Substitutions in a minibinder against the phosphohistidine phosphatase SixA

Target, SixA from a Pseudomonadota bacterium: MEIYLVRHGIAEDPEPGQRDSERALTPEGREKAARIAKNLRRELGDGVAAIVHSPFLRARETAEIFHRQFTEASLHVGPGLTPNDNPEEGLATALALAAKKRSVMIVGHEPHLSSLASILLTGDVQANVQFKKAAVAGFEWAGKGFSRLLFLLPPRFLLY

Starting binder: MLTWKEINLKRVLELGAEVFGPDDPDYLKVLREYEASGGDDNSLYRLIDFVYDEDNPSYRRRRV

Backbone model:
Amino acid sequence: MEIYLVRHGIAEDPEPGQRDSERALTPEGREKAARIAKNLRRELGDGVAAIVHSPFLRARETAEIFHRQFTEASLHVGPGLTPNDNPEEGLATALALAAKKRSVMIVGHEPHLSSLASILLTGDVQANVQFKKAAVAGFEWAGKGFSRLLFLLPPRFLLY
Amino acid sequence: MLTWKEINLKRVLELGAEVFGPDDPDYLKVLREYEASGGDDNSLYRLIDFVYDEDNPSYRRRRV
């Protein structure tokens, strides 16, 4: 079973009075995320069975862009995926979806994704696994501390 | 017991100090704005974006 981690694309700077959760993707962020999703589809085929995202607008928009390339995937919003949420709660959300689907893609944020990747690899949050905006990682799930890193691709590797 | 927000902030500050050092003027500017705001979300996310954006000029200086 595969877990894919995606950091949301490039978002607008906040406007005065705007809640952080309401920041949308920039036009550049949308364009780059769309190209990344298209090229990721070429590598994974129909290998993404579910997409779950943070409720923050920039994550939702990124997930919708990826869903356009993985139309067979079910699309969900779930708890535990905002920047300051417990990464183990986000993992539990994803595993519940993946129990029947064989794979799940999470669209989320830093520093949450760094902590989640560290938990998959080591069982704690000390490893420094950094995601650029719209970066994608893939893991083979085998339990916290025992999961295997399949890839971590910064955007430049998928912007061809 | 620390909340996950406090744990994440601590991690962001530790990473920022480690990567940019205590004296990087661009990092210190963003950090000071966060502190002066009293921890408002916009300043927090600008700090996070600075620390986690490999394309910012301060980050590239450290990697060269």
């Amino acid at each position: 079973m595969e877990i894919y981690l995606v950091r949301h694309g490039i978002a607008e700077d906040p406007e005065p009075g705007q809640r952080d959760s309401e920041r949308a993707l920039t036009p550049e962020g949308r364009e780059k995320a769309a190209r990344i999703a298209k090229n990721l589809r070429r590598e994974l085929g129909d290998g993404v069975a579910a997409i779950v995202h943070s409720p923050f607008l920039r994550a939702r928009e990124t997930a919708e862009i990826f869903h356009r390339q993985f139309t067979e995937a079910s699309l969900h919003v779930g708890p535990g995926l905002t920047p300051n949420d417990n990464p183990e709660e986000g993992l539990a959300t994803a595993l519940a979806l993946a129990a029947k689907k064989r794979s799940v893609m999470i669209v989320g944020h830093e520093p949450h994704l760094s902590s989640l990747a560290s938990i998959l690899l080591t069982g704690d949050v000390q490893a420094n696994v950094q995601f650029k905006k719209a970066a994608v990682a893939g893991f083979e799930w085998a339990g916290k501390g025992f999961s295997r890193l399949l890839f971590l691709l910064p955007p430049r590797f998928l912007l061809y | 017991m620390l909340t996950w927000k406090e744990i994440n902030l601590k991690r962001v500050l530790e990473l920022g100090a480690e990567v940019f050092g205590p004296d990087d003027p661009d990092y210190l500017k963003v950090l000071r704005e966060y502190e002066a705001s009293g921890g408002d979300d916009n300043s927090l996310y600008r700090l996070i974006d600075f620390v986690y954006d490999e394309d910012n000029p301060s980050y590239r200086r450290r990697r060269v």

Nothing was measured in the lab, so every structure and every outcome below is a computed prediction.

Design 1. For the R46Y/Y52F variant, the predicted binding affinity improved over that of the starting binder. Arg46, in the binder's third helix, had made no lasting contact, whereas Tyr46 packed against the target's Pro14, a pairing that suits a flat aromatic ring. In the binder loop that follows, Phe52 kept the backbone hydrogen bond to target Arg7 and the packing on target Glu110 and Pro111, but lacked the contact that Tyr52 had made with target Gln130. The binder's Arg11 also lost a hydrogen bond to target Ser114. The new proline contact may have helped, but neither substitution was tried alone. Both were carried forward.

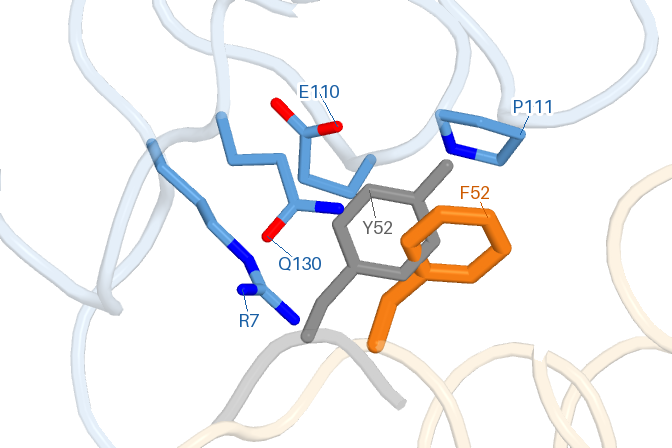
Y52F with target Arg7, Glu110, Pro111 and Gln130, in the colours used for all close-ups: old side chain gray, new side chain orange and target residues blue. Dashes in these pictures mark polar contacts in a single prediction; the text follows the consensus of the predictions, so the two can differ.

Design 2. After S43T, the predicted affinity for the target was higher than for the best design so far. Position 43 lies in the binder's third helix, and neither serine nor threonine held a contact with the target there. Threonine keeps the hydroxyl and adds a methyl group, which might have altered local packing within the binder, but the contacts did not explain the gain. Thr43 was kept.

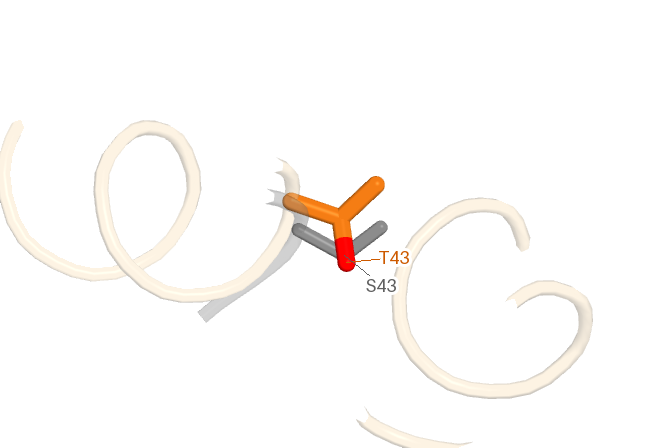
S43T, with no target residue near enough to be drawn.

Design 3. The I48L variant was predicted to bind the target better. From the binder's third helix, Ile48 had only grazed target Asn84, Glu110 and Pro111, while Leu48 packed against Pro111. The two side chains are equal in size, but leucine branches one carbon farther from the backbone and is generally more at home in a helix. Its shape probably fitted the nonpolar proline ring more closely. This became the best design so far.

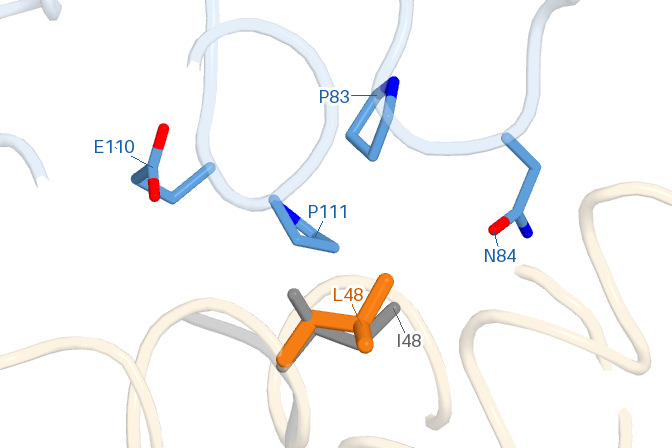
I48L with target Pro83, Asn84, Glu110 and Pro111.

Design 4. L48W, at the same position, gave what was probably a far worse binder, according to the prediction. Trp48 packed on target Glu110 as well as Pro111. Elsewhere, binder Arg11 gained a hydrogen bond to target Ser114, binder Phe52 reached target Gln130, and binder Glu54 formed a salt bridge with target Lys132. Against this, binder Trp4 left target Ser115, binder Asn8 lost its hydrogen bond to the backbone of target Pro83, and binder Asn42 stopped packing on target Arg19. Such scattered changes suggested that the indole was too bulky for the site and shifted the way the binder sat. Leu48 stayed.

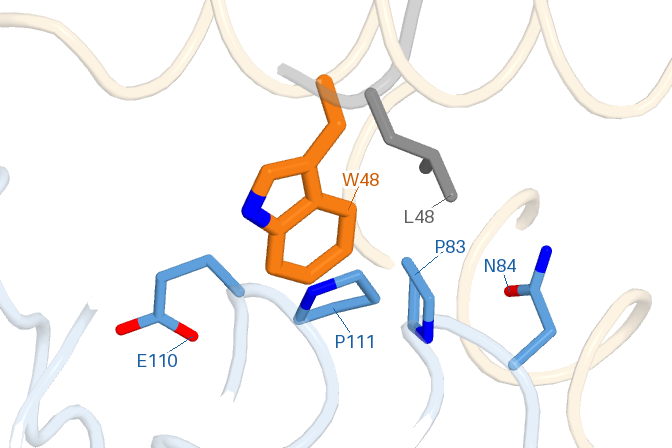
L48W with target Pro83, Asn84, Glu110 and Pro111.

Design 5. For the K10A variant, the computed binding affinity held steady. Lys10, in the binder's first helix, had no stable contact with the target, and neither did Ala10. Removing a long, positively charged side chain apparently mattered little at a position that did not engage the target. The substitution was not carried forward.

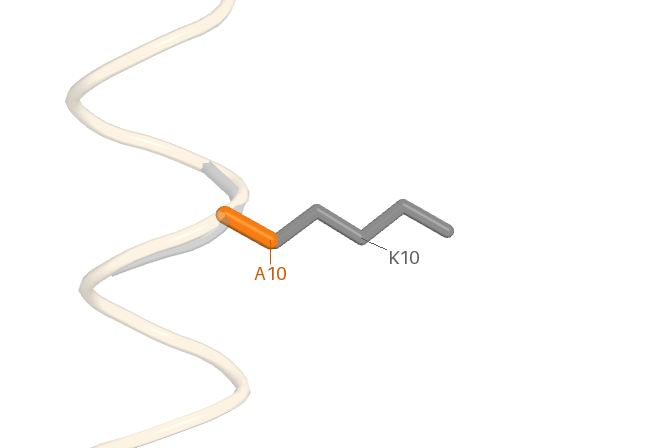
K10A, with no target residue within drawing range.

Design 6. After R60K, the modelled affinity for the target was about the same. Position 60 lies in the loop that ends the binder, where neither arginine nor lysine made a persistent contact with the target. The exchange preserved the positive charge and left the interface as it was. The best design so far retained Arg60.

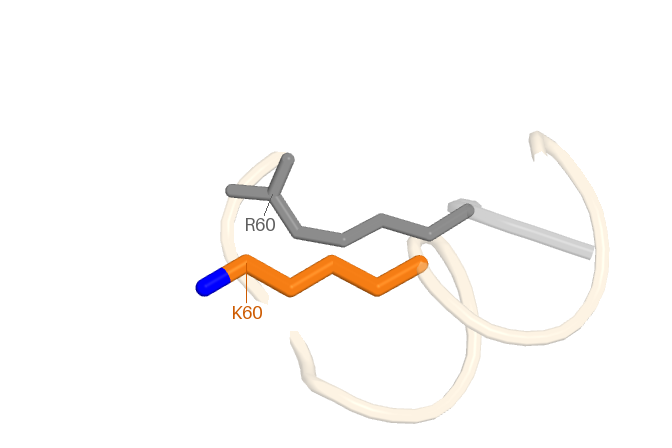
R60K, with no target residue close enough to show.

Design 7. The D55N variant was predicted to bind the target far worse. Asp55, in the binder's final loop, had packed against target Lys132 and formed a salt bridge with it, whereas Asn55 held no contact at all. Asparagine is almost the same size and shape as aspartate but carries a neutral amide in place of the carboxylate. The comparison therefore pointed to the negative charge as what held this part of the loop against the lysine. Asp55 was retained.

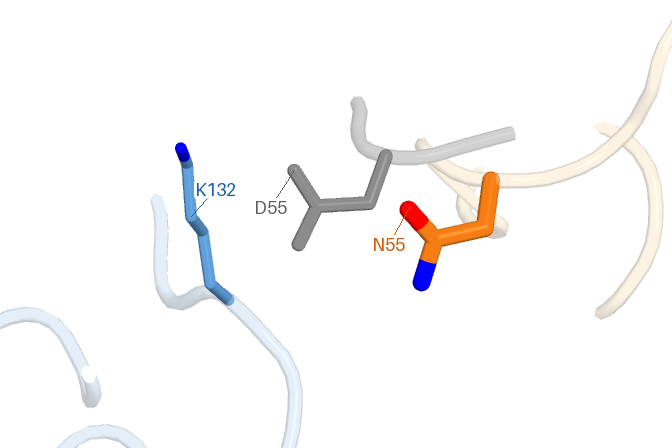
D55N with target Lys132.

Design 8. D49H was, by prediction, probably a neutral change. Asp49, in the binder's third helix, had formed salt bridges with target Arg7, Arg23 and Lys133 and a hydrogen bond with target His8. His49 instead packed on target Pro14 and Arg23. Binder Trp4 and Asn42 gained hydrogen bonds to the backbone of target Asp85 and Gln18, respectively, and binder Arg11 packed on target Val125. Meanwhile binder Lys5 left target Asn84, and binder Asn8 lost its hold on target Pro83 and Pro111. The new contacts may have offset the lost ones, although the contacts alone did not show why giving up the salt bridges cost so little. Asp49 stayed.

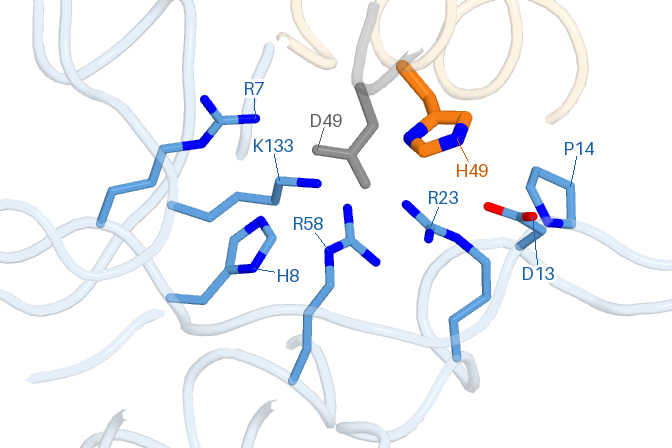
D49H with target Arg7, His8, Asp13, Pro14, Arg23, Arg58 and Lys133.

Design 9. For the G21P/D26E/R60K variant, the predicted binding affinity improved. Binder positions 21 and 60 lie in loops and position 26 in the second helix, and none had a lasting contact with the target before or after. Proline restricts a backbone that glycine leaves flexible, and glutamate favors a helix more than aspartate does, so a steadier binder fold was one possible reason. R60K alone had made little difference in design 6, which hinted at the other two substitutions, but neither was isolated. All three were carried forward, and this became the best design so far.

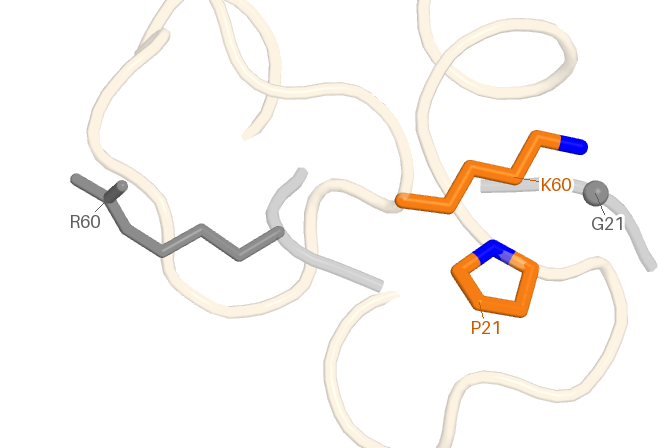
G21P and R60K, with no target residue near enough to appear.

Design 10. After N42D, the expected affinity for the target was essentially the same. Asn42, in the binder's third helix, packed on target Arg19 and Asp20 and hydrogen-bonded to the backbone of Asp20. Asp42 preserved all of these contacts. In contrast to position 55, this site accepted either the amide or the carboxylate, which suggested that a small polar shape mattered more than charge. Asn42 was left in place.

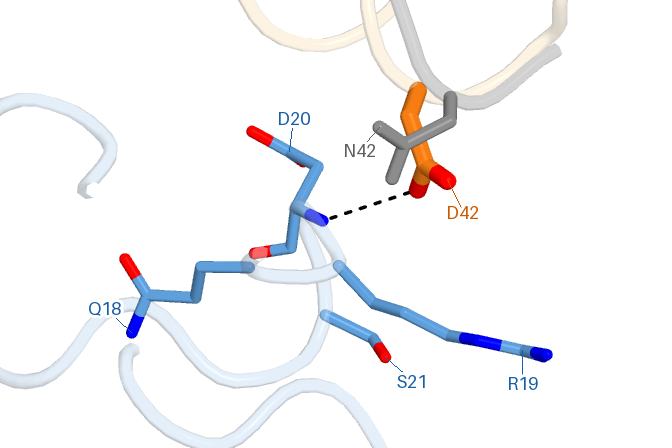
N42D with target Gln18, Arg19, Asp20 and Ser21.

Design 11. The E54D variant was predicted to bind the target about as well as the best design so far. Glu54, in the binder's final loop, had packed on target Lys132, and the shorter Asp54 both packed on it and formed a salt bridge. At the same time, the binder's Asp55 lost its packing on that lysine. The neighboring acids seemed to share one partner, so a gain for one may have come at the other's expense. The substitution was not adopted.

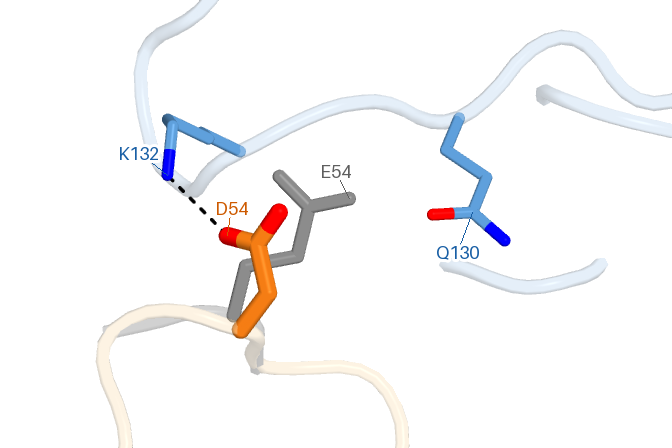
E54D with target Gln130 and Lys132.

Design 12. V64F came out of the prediction as probably a neutral change. Val64, the binder's last residue, had made a hydrogen bond through its backbone to target Arg156, whereas Phe64 only brushed that arginine. An aromatic ring can stack against a guanidinium group, but no firm contact of that kind appeared. Chain ends are often mobile, which may be why losing the hydrogen bond had little effect. Val64 was kept.

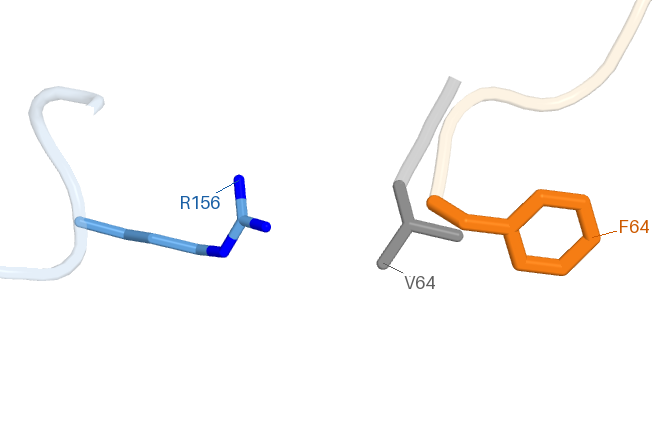
V64F with target Arg156.

Design 13. For the V64L variant, the modelled binding affinity held steady. Like phenylalanine, leucine at the end of the binder made only glancing contact with target Arg156, in place of the backbone hydrogen bond seen with valine. With valine, leucine and phenylalanine all faring alike, this position appeared to contribute little. The best design so far was unchanged.

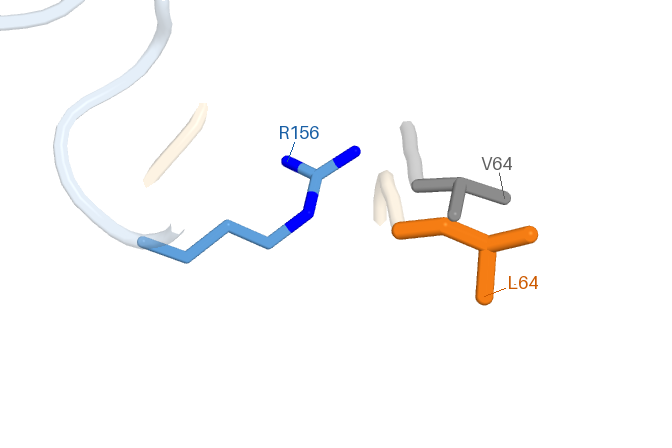
V64L with target Arg156.

Design 14. After N42Y, the predicted affinity for the target was much lower. Tyr42, in the binder's third helix, still packed on target Arg19 and Asp20 and also reached target Pro14 and Gln18, but its hydrogen bond went to the backbone of Gln18 instead of Asp20. Binder Asp55 lost its packing on target Lys132, though that had happened without penalty in design 11. Since asparagine and aspartate had both been tolerated at position 42, the large ring probably fitted this stretch of the target poorly, despite touching more of it. Asn42 stayed.

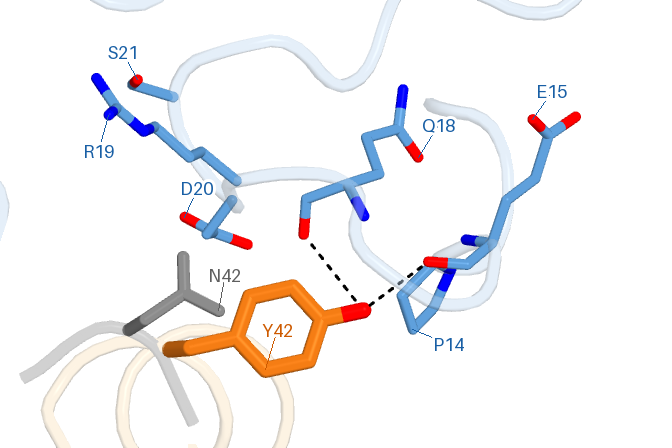
N42Y with target Pro14, Glu15, Gln18, Arg19, Asp20 and Ser21.

Design 15. The N8F variant was predicted to bind the target worse. Asn8, in the binder's first helix, had hydrogen-bonded to target Asn84 and the backbone of target Pro83, and had packed on target Pro111. Phe8 spread across target Pro83, Asn84, Pro87, Pro111, His112 and Ser115, but its ring could not supply those hydrogen bonds. Binder Trp4 gained a hydrogen bond to target Asn86 and left target Ser115, while binder Leu48 picked up target Pro83. The broader packing apparently did not make up for the lost polar pairing, and Asn8 was retained.

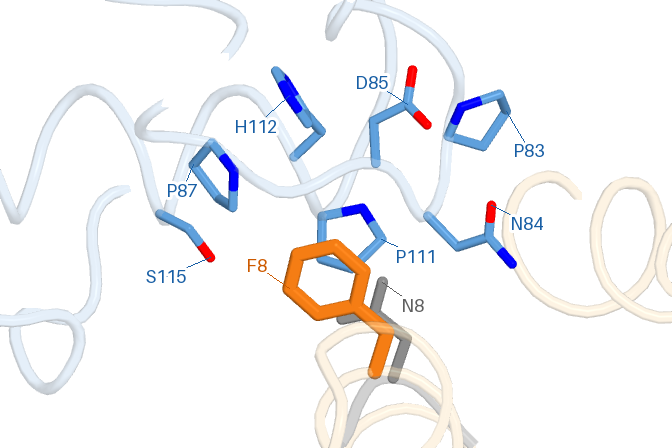
N8F with target Pro83, Asn84, Asp85, Pro87, Pro111, His112 and Ser115.

Design 16. R11I gave what was probably a far worse binder, as computed. Arg11, in the binder's first helix, had formed a hydrogen bond to target Ser115, while Ile11 made no stable contact. Farther away, binder Tyr45 gained packing on target Asn84, and binder Asp49 lost a salt bridge with target Arg58. Isoleucine is shorter than arginine and has no side-chain donor, so it likely lacked both the reach and the chemistry to engage the serine. The substitution was discarded.

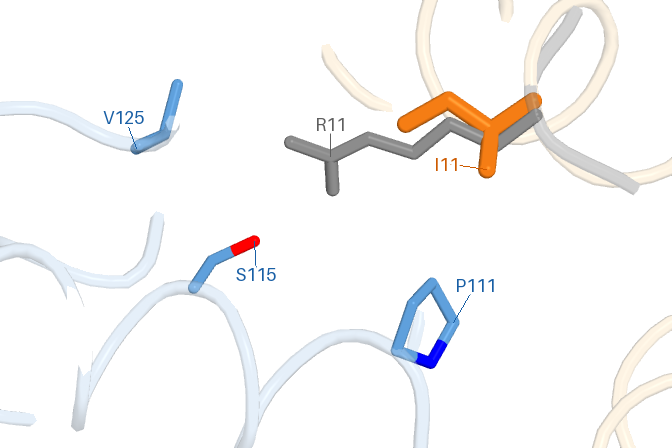
R11I with target Pro111, Ser115 and Val125.

The best design overall was design 9, which differed from the start by G21P/D26E/S43T/R46Y/I48L/Y52F/R60K. It was predicted to bind far better than the starting binder, and its interface was modelled with confidence.

Final binder: MLTWKEINLKRVLELGAEVFPPDDPEYLKVLREYEASGGDDNTLYYLLDFVFDEDNPSYKRRRV

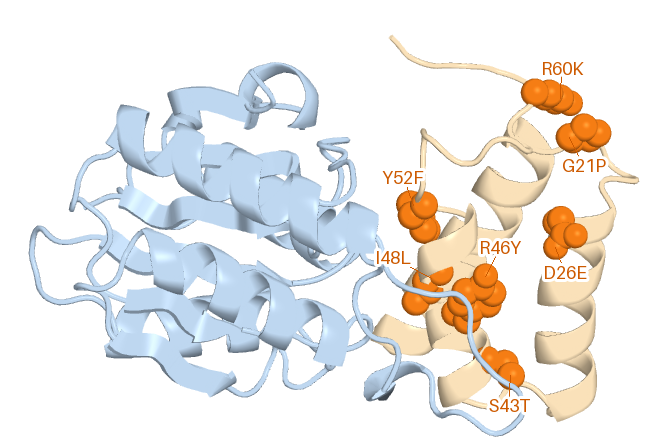
The whole final complex, with the target in pale blue, the binder in pale orange and the side chains that differ from the start as orange spheres.

For this target, the predictions favored an interface built from the binder's first helix, third helix and final loop. In the first helix, they favored a small hydrogen-bonding residue at position 8, facing target Pro83 and Asn84, and a long polar arginine at position 11, reaching target Ser115. Binder Trp4 packed on target Asp85, Asn86, Pro87, Ser115 and Val125, but was never varied.

In the third helix, they favored a small polar residue at position 42, beside target Arg19 and Asp20, and leucine at position 48, against target Pro111. Binder Tyr45, also never varied, lay on target Asp20, Phe56 and Pro83. Binder Tyr46, on target Pro14, and Phe52, on target Glu110 and Pro111, were favored as a pair. Binder Asp49 matched the target's basic cluster of Arg7, Arg23, Arg58 and Lys133, although histidine did about as well. In the loop, binder Asp53 paired with target Lys133, and the clearest preference was for a negative charge at position 55, opposite target Lys132.

The predictions argued against bulky aromatic residues at binder positions 8, 42 and 48, even where these touched more of the target, and against removing the charged side chains at positions 11 and 55. Binder positions 10, 54, 60 and 64 tolerated the substitutions tried. Positions off the interface were still worth varying, since S43T and G21P/D26E/R60K each raised the predicted affinity without a lasting contact of their own.